Designing a nanobody against a RelE/StbE toxin

A phenylalanine on a strand is the only aromatic residue in the site studied here, and its neighbors include leucines, isoleucines and charged side chains from nearby helices. The site belongs to a type II toxin-antitoxin mRNA interferase toxin of the RelE/StbE family, from Leptolyngbyaceae, and the binder was a nanobody. All structures and binding effects described here were predicted by computer, and none was measured in a laboratory.

Target sequence: MAYRVEFKTEALAEIERLSPTNQERVLRKIRWLGDHFEQLTPQALTGNLSGLFKLRIGDYRSLYSFNDETELITIHRIGHRSGIYL

Starting nanobody: DVQLQASGGGSVQAGGSLRLSCVASQNISSFNLLGWYRQVPGSQRERVALIISIFTVYAGSVEGRFTISRDNAKNSIYLQMNNLKPEDSAVYYCRAKGYNDYWGQGTQVTVSS

Folding the sequences together gives this model.
């Protein structure tokens, strides 16, 4: 069963600043996450990012949370791996 | 240069419906972001409904009542607005963004109680 995907305002702004090619790559992988989430083991983050999980998209990362009861994934951040954890 | 012309606004009573249209002067299939935004005087323009590549995103206040759609053959973007409320009153602007960012001139929606 596919999980629905929502985006926080900050994630939408980050997506808008990507090149069209990177936007498509990022968004395709996020759709894949929603479609396959039941078969995945989420990769948890720690420290000041506790409660969030990461999705690898080449050199980019998406930080997300999820709710299994509502079958909802919430995208909090999208950015380059070199800066997104800071 | 792409021009967007928004239309379909008007006055309706609460609970009513309107359908907004936005016609682009060129092919819209190449834009990664198509959408509708709205603005009340004195406030910031807010996102209402977006088509971003393969995703459709709605503001929480309109989810379940509004539907964004596109027709590439007509170079058009639509917003079907059902169960309208007075707080939906605003100027509605369409947007098409790829490498360049284009905005329509707006269409007024007024919902009376």
């Amino acid at each position: 069963m596919a999980y629905r995907v929502e985006f926080k305002t900050e994630a939408l702004a980050e997506i808008e600043r990507l090149s069209p090619t990177n936007q498509e790559r990022v968004l395709r992988k996020i759709r894949w996450l929603g479609d396959h989430f039941e078969q995945l083991t989420p990769q948890a983050l720690t420290g000041n990012l506790s409660g969030l999980f990461k999705l690898r998209i080449g050199d980019y990362r998406s930080l997300y949370s999820f709710n299994d009861e509502t079958e909802l994934i919430t995208i909090h951040r999208i950015g380059h791996r070199s800066g997104i954890y800071l | 240069d792409v021009q967007l012309q928004a239309s379909g606004g008007g006055s309706v009573q609460a609970g009513g419906s309107l359908r907004l249209s936005c016609v682009a002067s060129q092919n819209i299939s190449s834009f990664n972001l198509l959408g509708w935004y709205r603005q009340v005087p004195g406030s910031q323009r807010e996102r209402v409904a977006l088509i971003i590549s393969i995703f459709t995103v709605y503001a929480g206040s309109v989810e379940g009542r509004f539907t964004i759609s596109r027709d590439n053959a007509k170079n058009s973007i639509y917003l079907q607005m059902n169960n309208l409320k007075p707080e939906d009153s605003a100027v509605y602007y369409c947007r098409a963004k790829g490498y360049n960012d284009y905005w329509g001139q707006g269409t007024q929606v007024t919902v009376s109680s």

Residues are numbered sequentially along each chain, without an antibody numbering scheme. In the starting model, the nanobody's CDR2 covered that phenylalanine, target F7, along with target V5, L12, L27, I30 and R31. CDR1 and CDR3 reached target E16 and P20, and binder R47 in the framework met target L12 and E16. Every replacement was made in the binder, and each trial was compared with the reference, meaning the best design up to that point.

Trial 1 combined I54W and F55S in CDR2. I54 had rested against target R31, and F55 against target V5, F7, L27, I30 and R31. The variant scored far below the reference and had no reliable placement on the target. Serine probably left the hydrophobic patch uncovered, and tryptophan may have crowded its edge, but the two effects could not be separated.

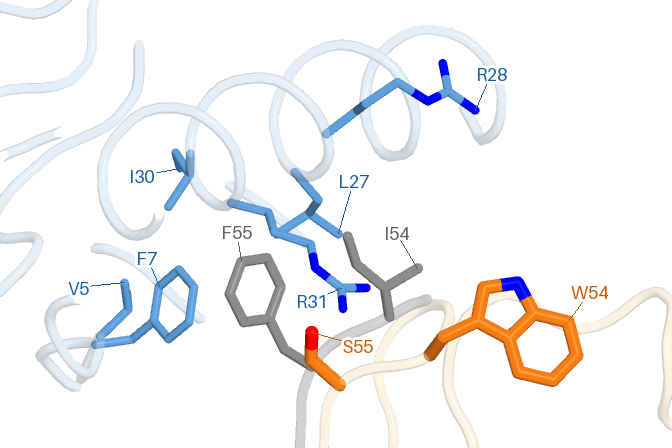
F55S and I54W, overlaid on the reference pose near target F7, L27 and R31, with old side chains in gray, new ones in orange and target residues in blue. Each close-up shows one of several predicted models, with close polar atoms joined by dashes; only those that persist from model to model count as bonds in the text.

Trial 2 paired L33V in CDR1 with Y99F in CDR3, where the old residues had touched target E16 and P20, respectively. This pair came out behind in the prediction. F99 still met P20, while V33 left E16 and only grazed target Q23. The shorter reach of valine is a plausible cause, although the missing tyrosine hydroxyl may also have mattered.

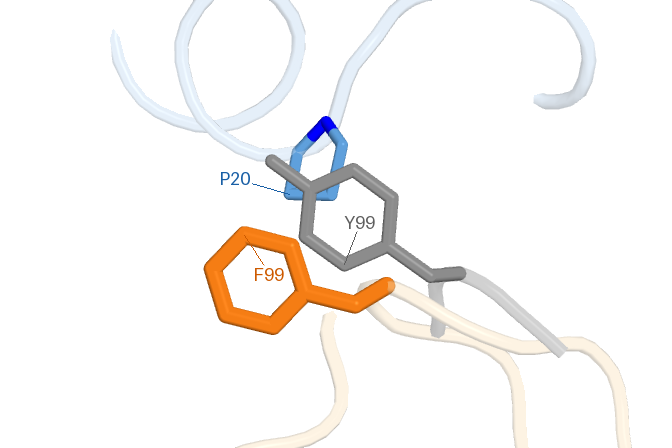
Y99F beside target P20.

Trial 3 made I52E and F55Y. I52 had leaned on target L27, part of the patch under F55. By the score, the result was far inferior, and the prediction settled on no dependable arrangement. Both replacements brought polar groups to a largely nonpolar surface, where burying a carboxylate or a hydroxyl without a partner would be costly.

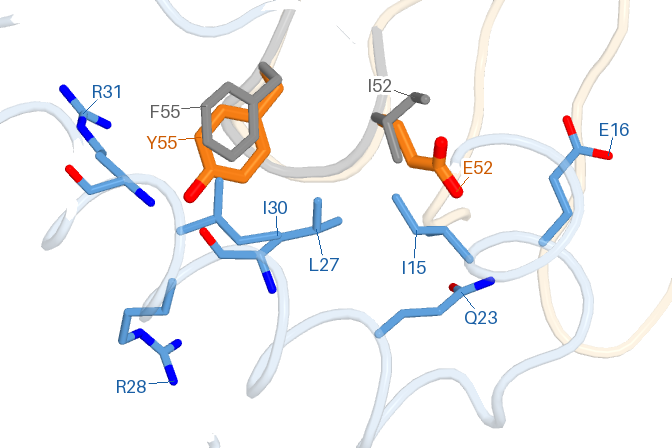
F55Y and I52E, overlaid on the reference pose near target I15, L27, I30 and R31.

Trial 4 tested R95S alone, removing a CDR3 arginine that had formed a salt bridge with target E16. It scored about level with the reference, which was retained. S95 made no lasting contact, and binder R47 lost its own bridge to E16, but binder K97 formed one. The nearby lysine may have compensated for the arginine.

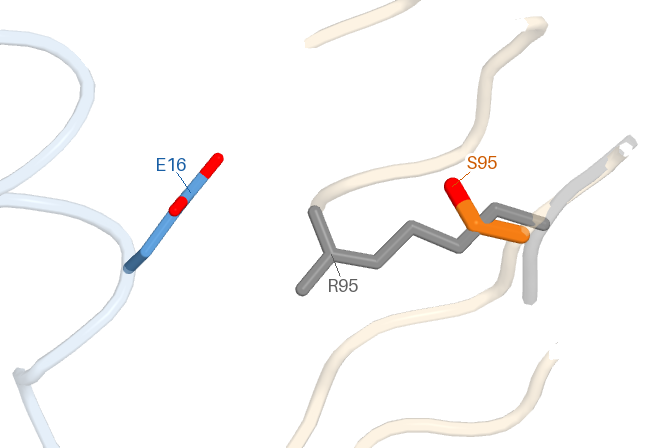
R95S beside target E16.

Trial 5 joined S30R in CDR1 to V57L in CDR2. S30 had no steady partner, whereas V57 lay against target F7 and L12. The variant came out ahead in the prediction and became the reference, carrying both replacements forward. L57 kept the same partners, R30 found none, and binder I54 gained contact with target R28. Leucine may have filled the space more fully, though neither replacement was tested alone.

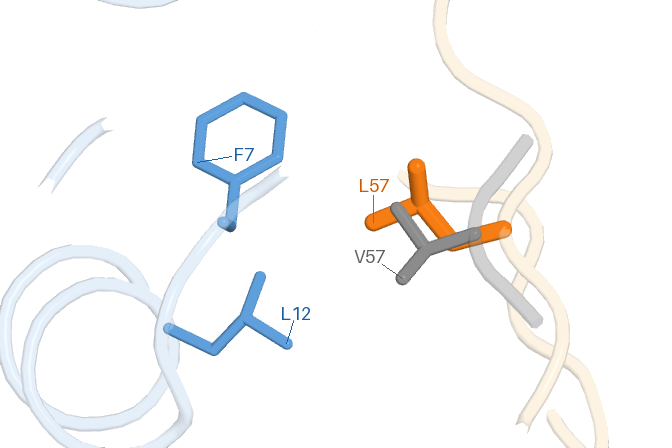
V57L with target F7 and L12.

Trial 6 introduced F55L, exchanging the ring that spanned target V5, F7, L27, I30 and R31 for a smaller hydrophobic group. The design scored below the reference. L55 held on to F7 and L27 but no longer reached V5, I30 or R31. A new hydrogen bond from binder K97 to the backbone of target L18 apparently did not repay that loss of coverage.

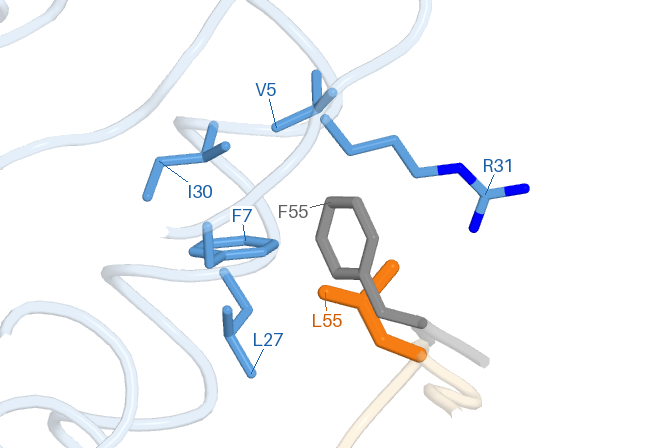
F55L among target V5, F7, L27, I30 and R31.

Trial 7 was S53G in CDR2. In the reference, this serine hydrogen-bonded to target E24 and touched target L27. Glycine proved inferior by the score. The hydrogen bond vanished, L27 was only brushed, and binder I54 lost target R28, although binder I52 gained target I15. Removing the side chain probably cost some packing and may also have loosened the loop.

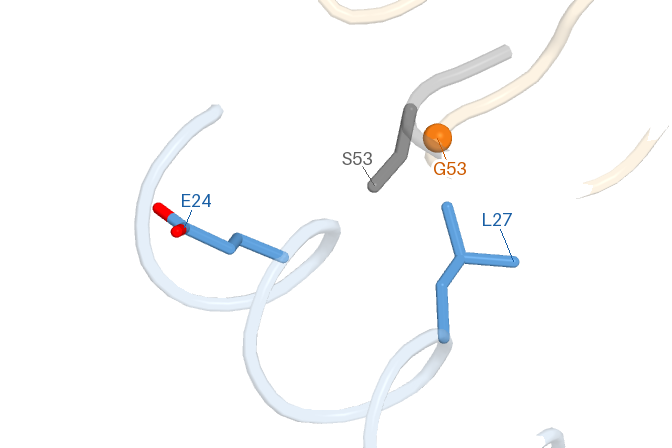
S53G near target E24 and L27.

Trial 8 lengthened a CDR1 amide with N32Q. The asparagine had sat against target P20 and made hydrogen bonds to its backbone and to target Q23. In the prediction, the variant came out far behind. Q32 still touched P20, but the hydrogen bonds were gone. Since the functional group was unchanged, the extra methylene likely carried it out of position: hydrogen bonds depend on distance and direction as well as chemistry.

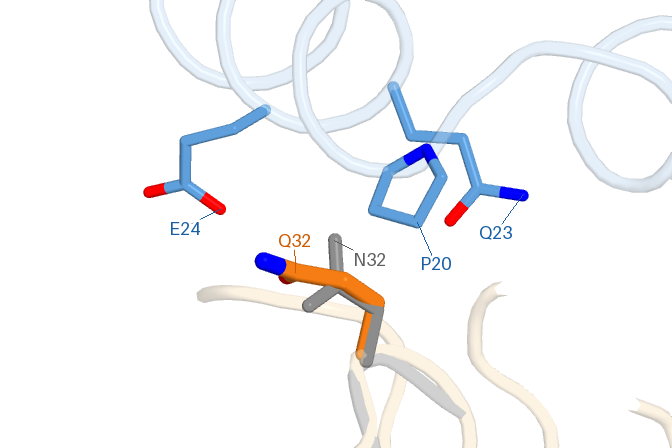
N32Q near target P20, Q23 and E24.

Trial 9 combined F55L with R95G, altering the ring on the hydrophobic patch and the arginine paired with target E16. It scored far below the reference, with no trustworthy model of the complex. F55L alone had done less harm, so glycine seems to have added to the damage. Because serine had been tolerated at 95 in the starting design, backbone flexibility or the already weakened patch may have mattered alongside the lost charge.

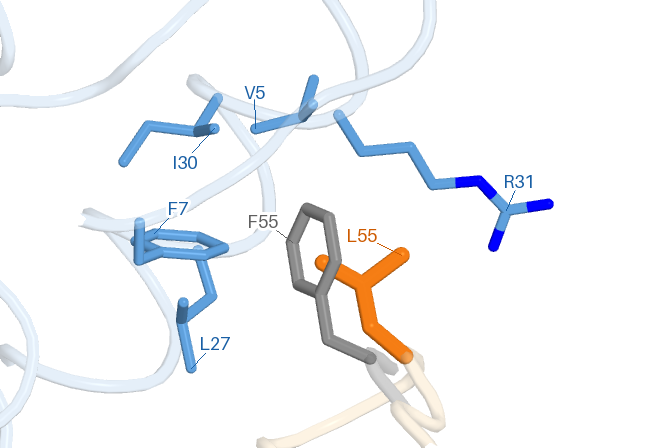
F55L shown with target V5, F7, L27, I30 and R31.

Trial 10 made L33F and L50H. L33 had touched target E16, while L50 in CDR2 had no regular contact. The pair was far inferior by the score. F33 reached target I15, E16 and Q23, and H50 engaged nothing steadily. Elsewhere, binder N32 stopped resting on target P20, I54 lost target R28, and K97 lost a hydrogen bond to the E16 backbone. The ring may have displaced its neighbors, or histidine may have disturbed the nanobody's own packing.

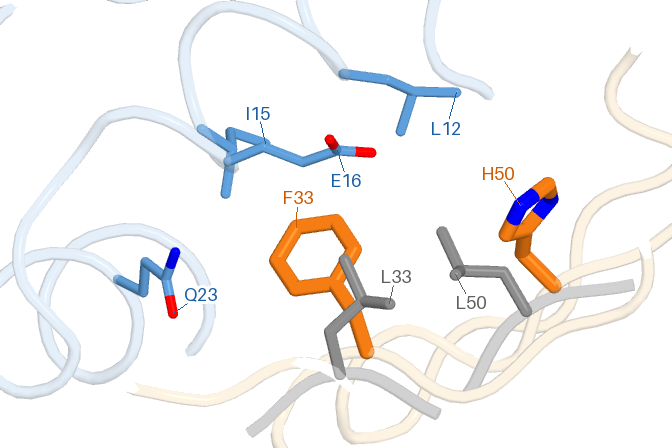
L33F and L50H near target L12, I15, E16 and Q23.

Trial 11 changed CDR3 through R95D and Y99F, whose old side chains had met target E16 and P20. The variant came out far behind, and its position on the target was left uncertain. Aspartate put a negative charge where a positive one had faced E16, making repulsion a reasonable inference. Y99F had preserved its contact in trial 2, but its share here remained unknown.

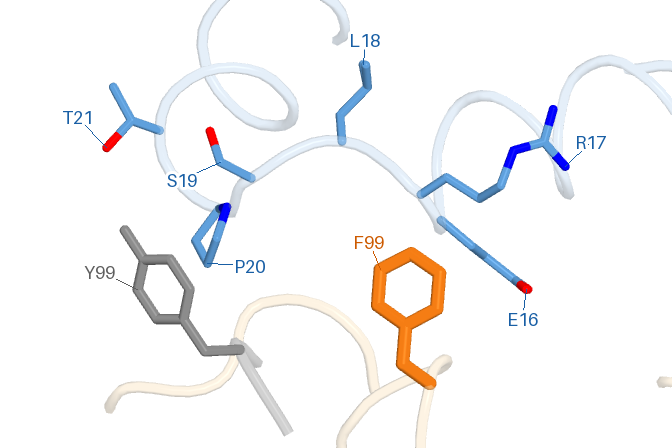
Y99F, overlaid on the reference pose beside target residues E16 to T21.

Trial 12 trimmed CDR2 with I54V. Isoleucine had lain against target R28 and R31, and its backbone had hydrogen-bonded to R31. Valine scored above the reference and was carried forward. V54 still touched both arginines, though the hydrogen bond was no longer seen. The contacts do not explain the gain; perhaps the smaller branched side chain fitted more easily between them.

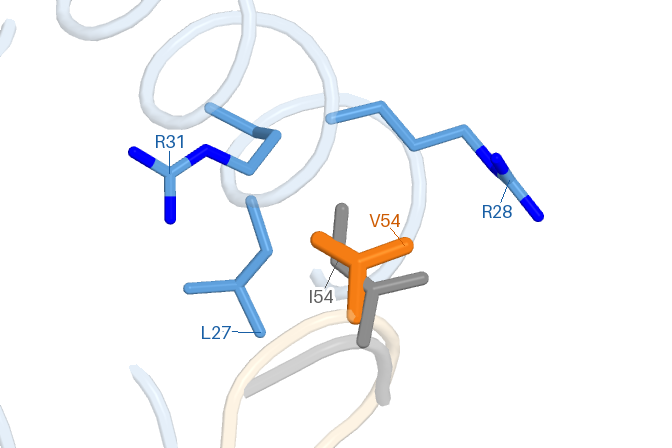
I54V with target L27, R28 and R31.

Trial 13 placed an amide on the hydrophobic patch with F55Q, replacing the ring that touched target V5, F7, L27, I30 and R31. The prediction put it far behind. Q55 kept only L27 and R31, and the nanobody shifted. Some new contacts formed, but binder N32 lost its hold on target P20 and binder S53 its hydrogen bond to target E24. The ring therefore seemed to help position the whole binder.

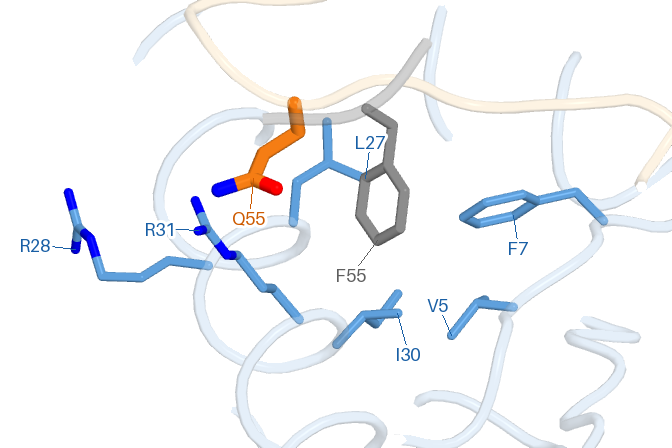
F55Q near target V5, F7, L27, I30 and R31.

Trial 14 paired L50Q with G98V in CDR3. L50 had no steady contact, and G98 only skimmed target P20. This design scored below the reference. V98 now rested on P20, and Q50 came just within reach of target E16, so the new contacts do not account for the decline. As with histidine earlier, a polar residue at 50 may have unsettled the nanobody itself.

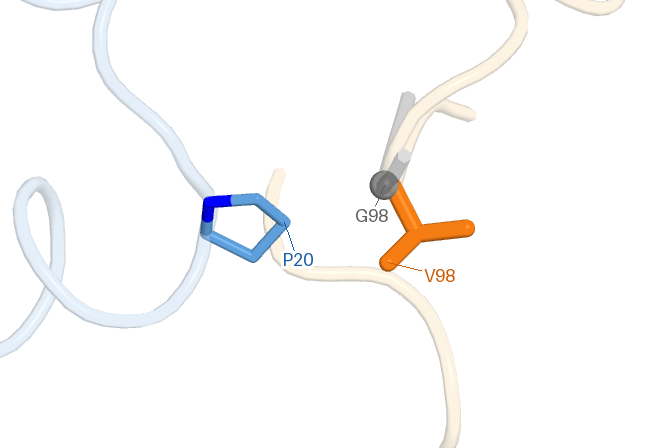
G98V beside target P20.

Trial 15 changed that same glycine, with its faint contact to target P20, by G98R alone. The score was essentially unchanged, and the reference stood. R98 lay against P20, and binder I52 gained contact with target Q23. There was evidently room for a long side chain, but filling it with arginine brought no predicted advantage.

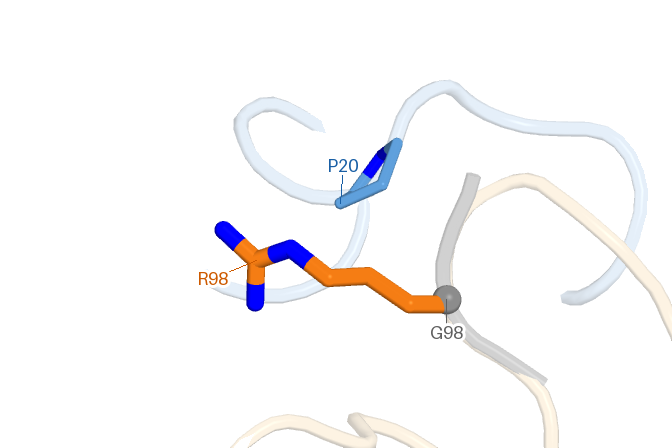
G98R beside target P20.

Trial 16 added a methyl group through S53T, where serine had touched target L27 and hydrogen-bonded to target E24. The variant came out about even and was not adopted. T53 kept the L27 contact without the hydrogen bond. Taken with the glycine result, this suggests that having a small side chain against L27 mattered more than the bond to E24.

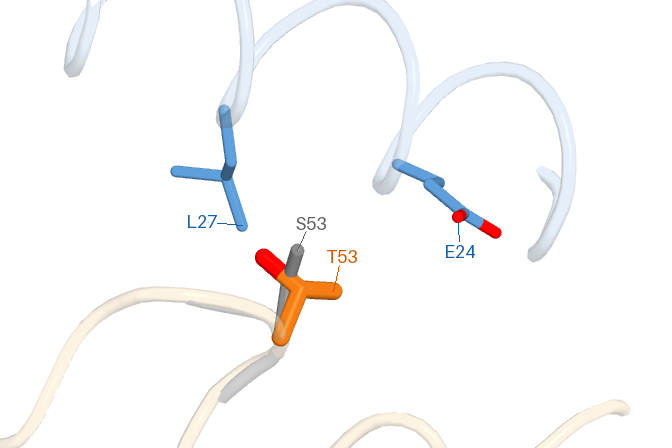
S53T near target E24 and L27.

Trial 17 combined V54L and F55L. V54 had touched target R28 and R31, next to the ring covering the hydrophobic patch. The double replacement was far inferior by the score. L54 had no stable contact and L55 retained only target F7, while binder Y37 gained a hydrogen bond to target E16. Leucine branches farther from the backbone than valine or isoleucine, which may have suited position 54 poorly and compounded the loss of the ring.

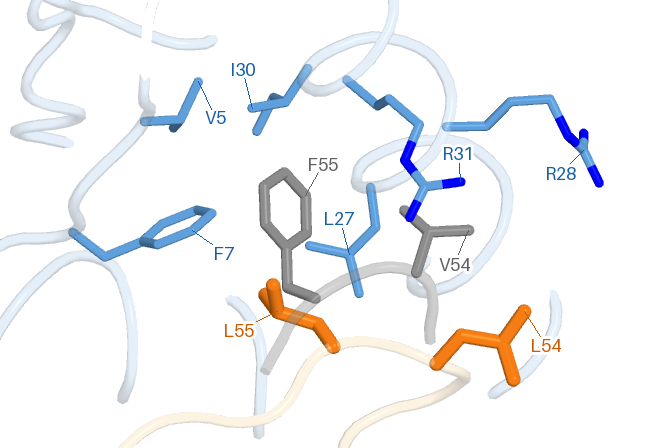
F55L and V54L near target F7, L27, R28 and R31.

Trial 18 made I52F and G98E. I52 had rested on target L27, and G98 had scarcely reached target P20. The variant came out ahead in the prediction and became the reference. F52 extended across target I15, E16, Q23 and L27, and E98 lay against P20. Binder N32 kept its hydrogen bonds but no longer rested on P20, and binder K97 lost its bond to the E16 backbone. The ring's wider coverage is an appealing explanation, although glutamate's contribution was not separated from it.

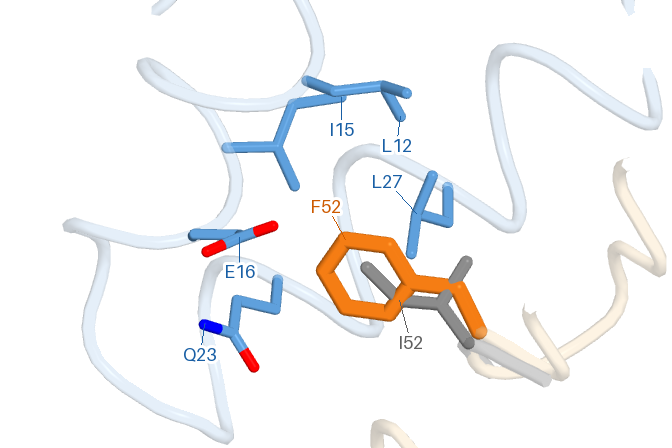
I52F among target L12, I15, E16, Q23 and L27.

That design was the best overall. It carried S30R, I52F, I54V, V57L and G98E, scored far above the starting nanobody, and had a confidently predicted interface.

Final nanobody: DVQLQASGGGSVQAGGSLRLSCVASQNISRFNLLGWYRQVPGSQRERVALIFSVFTLYAGSVEGRFTISRDNAKNSIYLQMNNLKPEDSAVYYCRAKEYNDYWGQGTQVTVSS

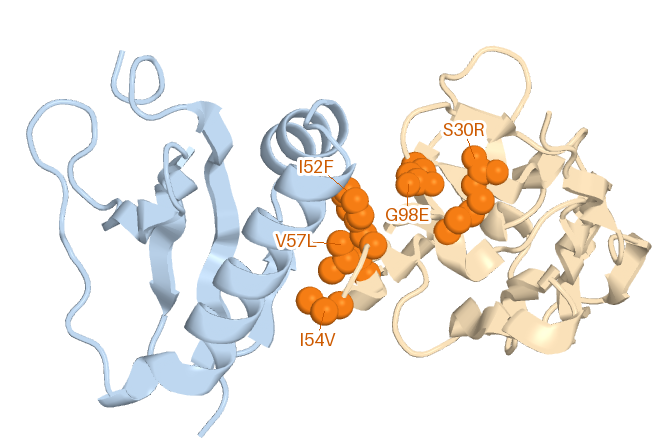
The whole final complex, with the target in pale blue, the binder in pale orange and side chains that differ from the start as orange spheres.

For this target, the predictions favored hydrophobic coverage by CDR2. Binder position 55 was best served by phenylalanine spanning target V5, F7, L27, I30 and R31, and every design that replaced it fell behind. Around it, the models preferred valine at 54 against target R28 and R31 and accepted serine or threonine at 53. Phenylalanine at 52 across target I15 and L27, and leucine at 57 against target F7 and L12, each arrived in a favored pair.

On the polar side, the predictions favored asparagine at binder position 32 for hydrogen bonding to target Q23 and the P20 backbone, with a positive residue such as binder R95 near target E16. Binder L33 and Y99 remained against E16 and P20, and position 98 accepted long side chains of either charge. The predictions argued against a longer amide at 32, glycine at 53, and smaller or polar residues at 55. On the weaker evidence of paired replacements, they also discouraged acids at 52 or 95, glycine at 95, tryptophan or leucine at 54, and changes to the leucines at 33 and 50.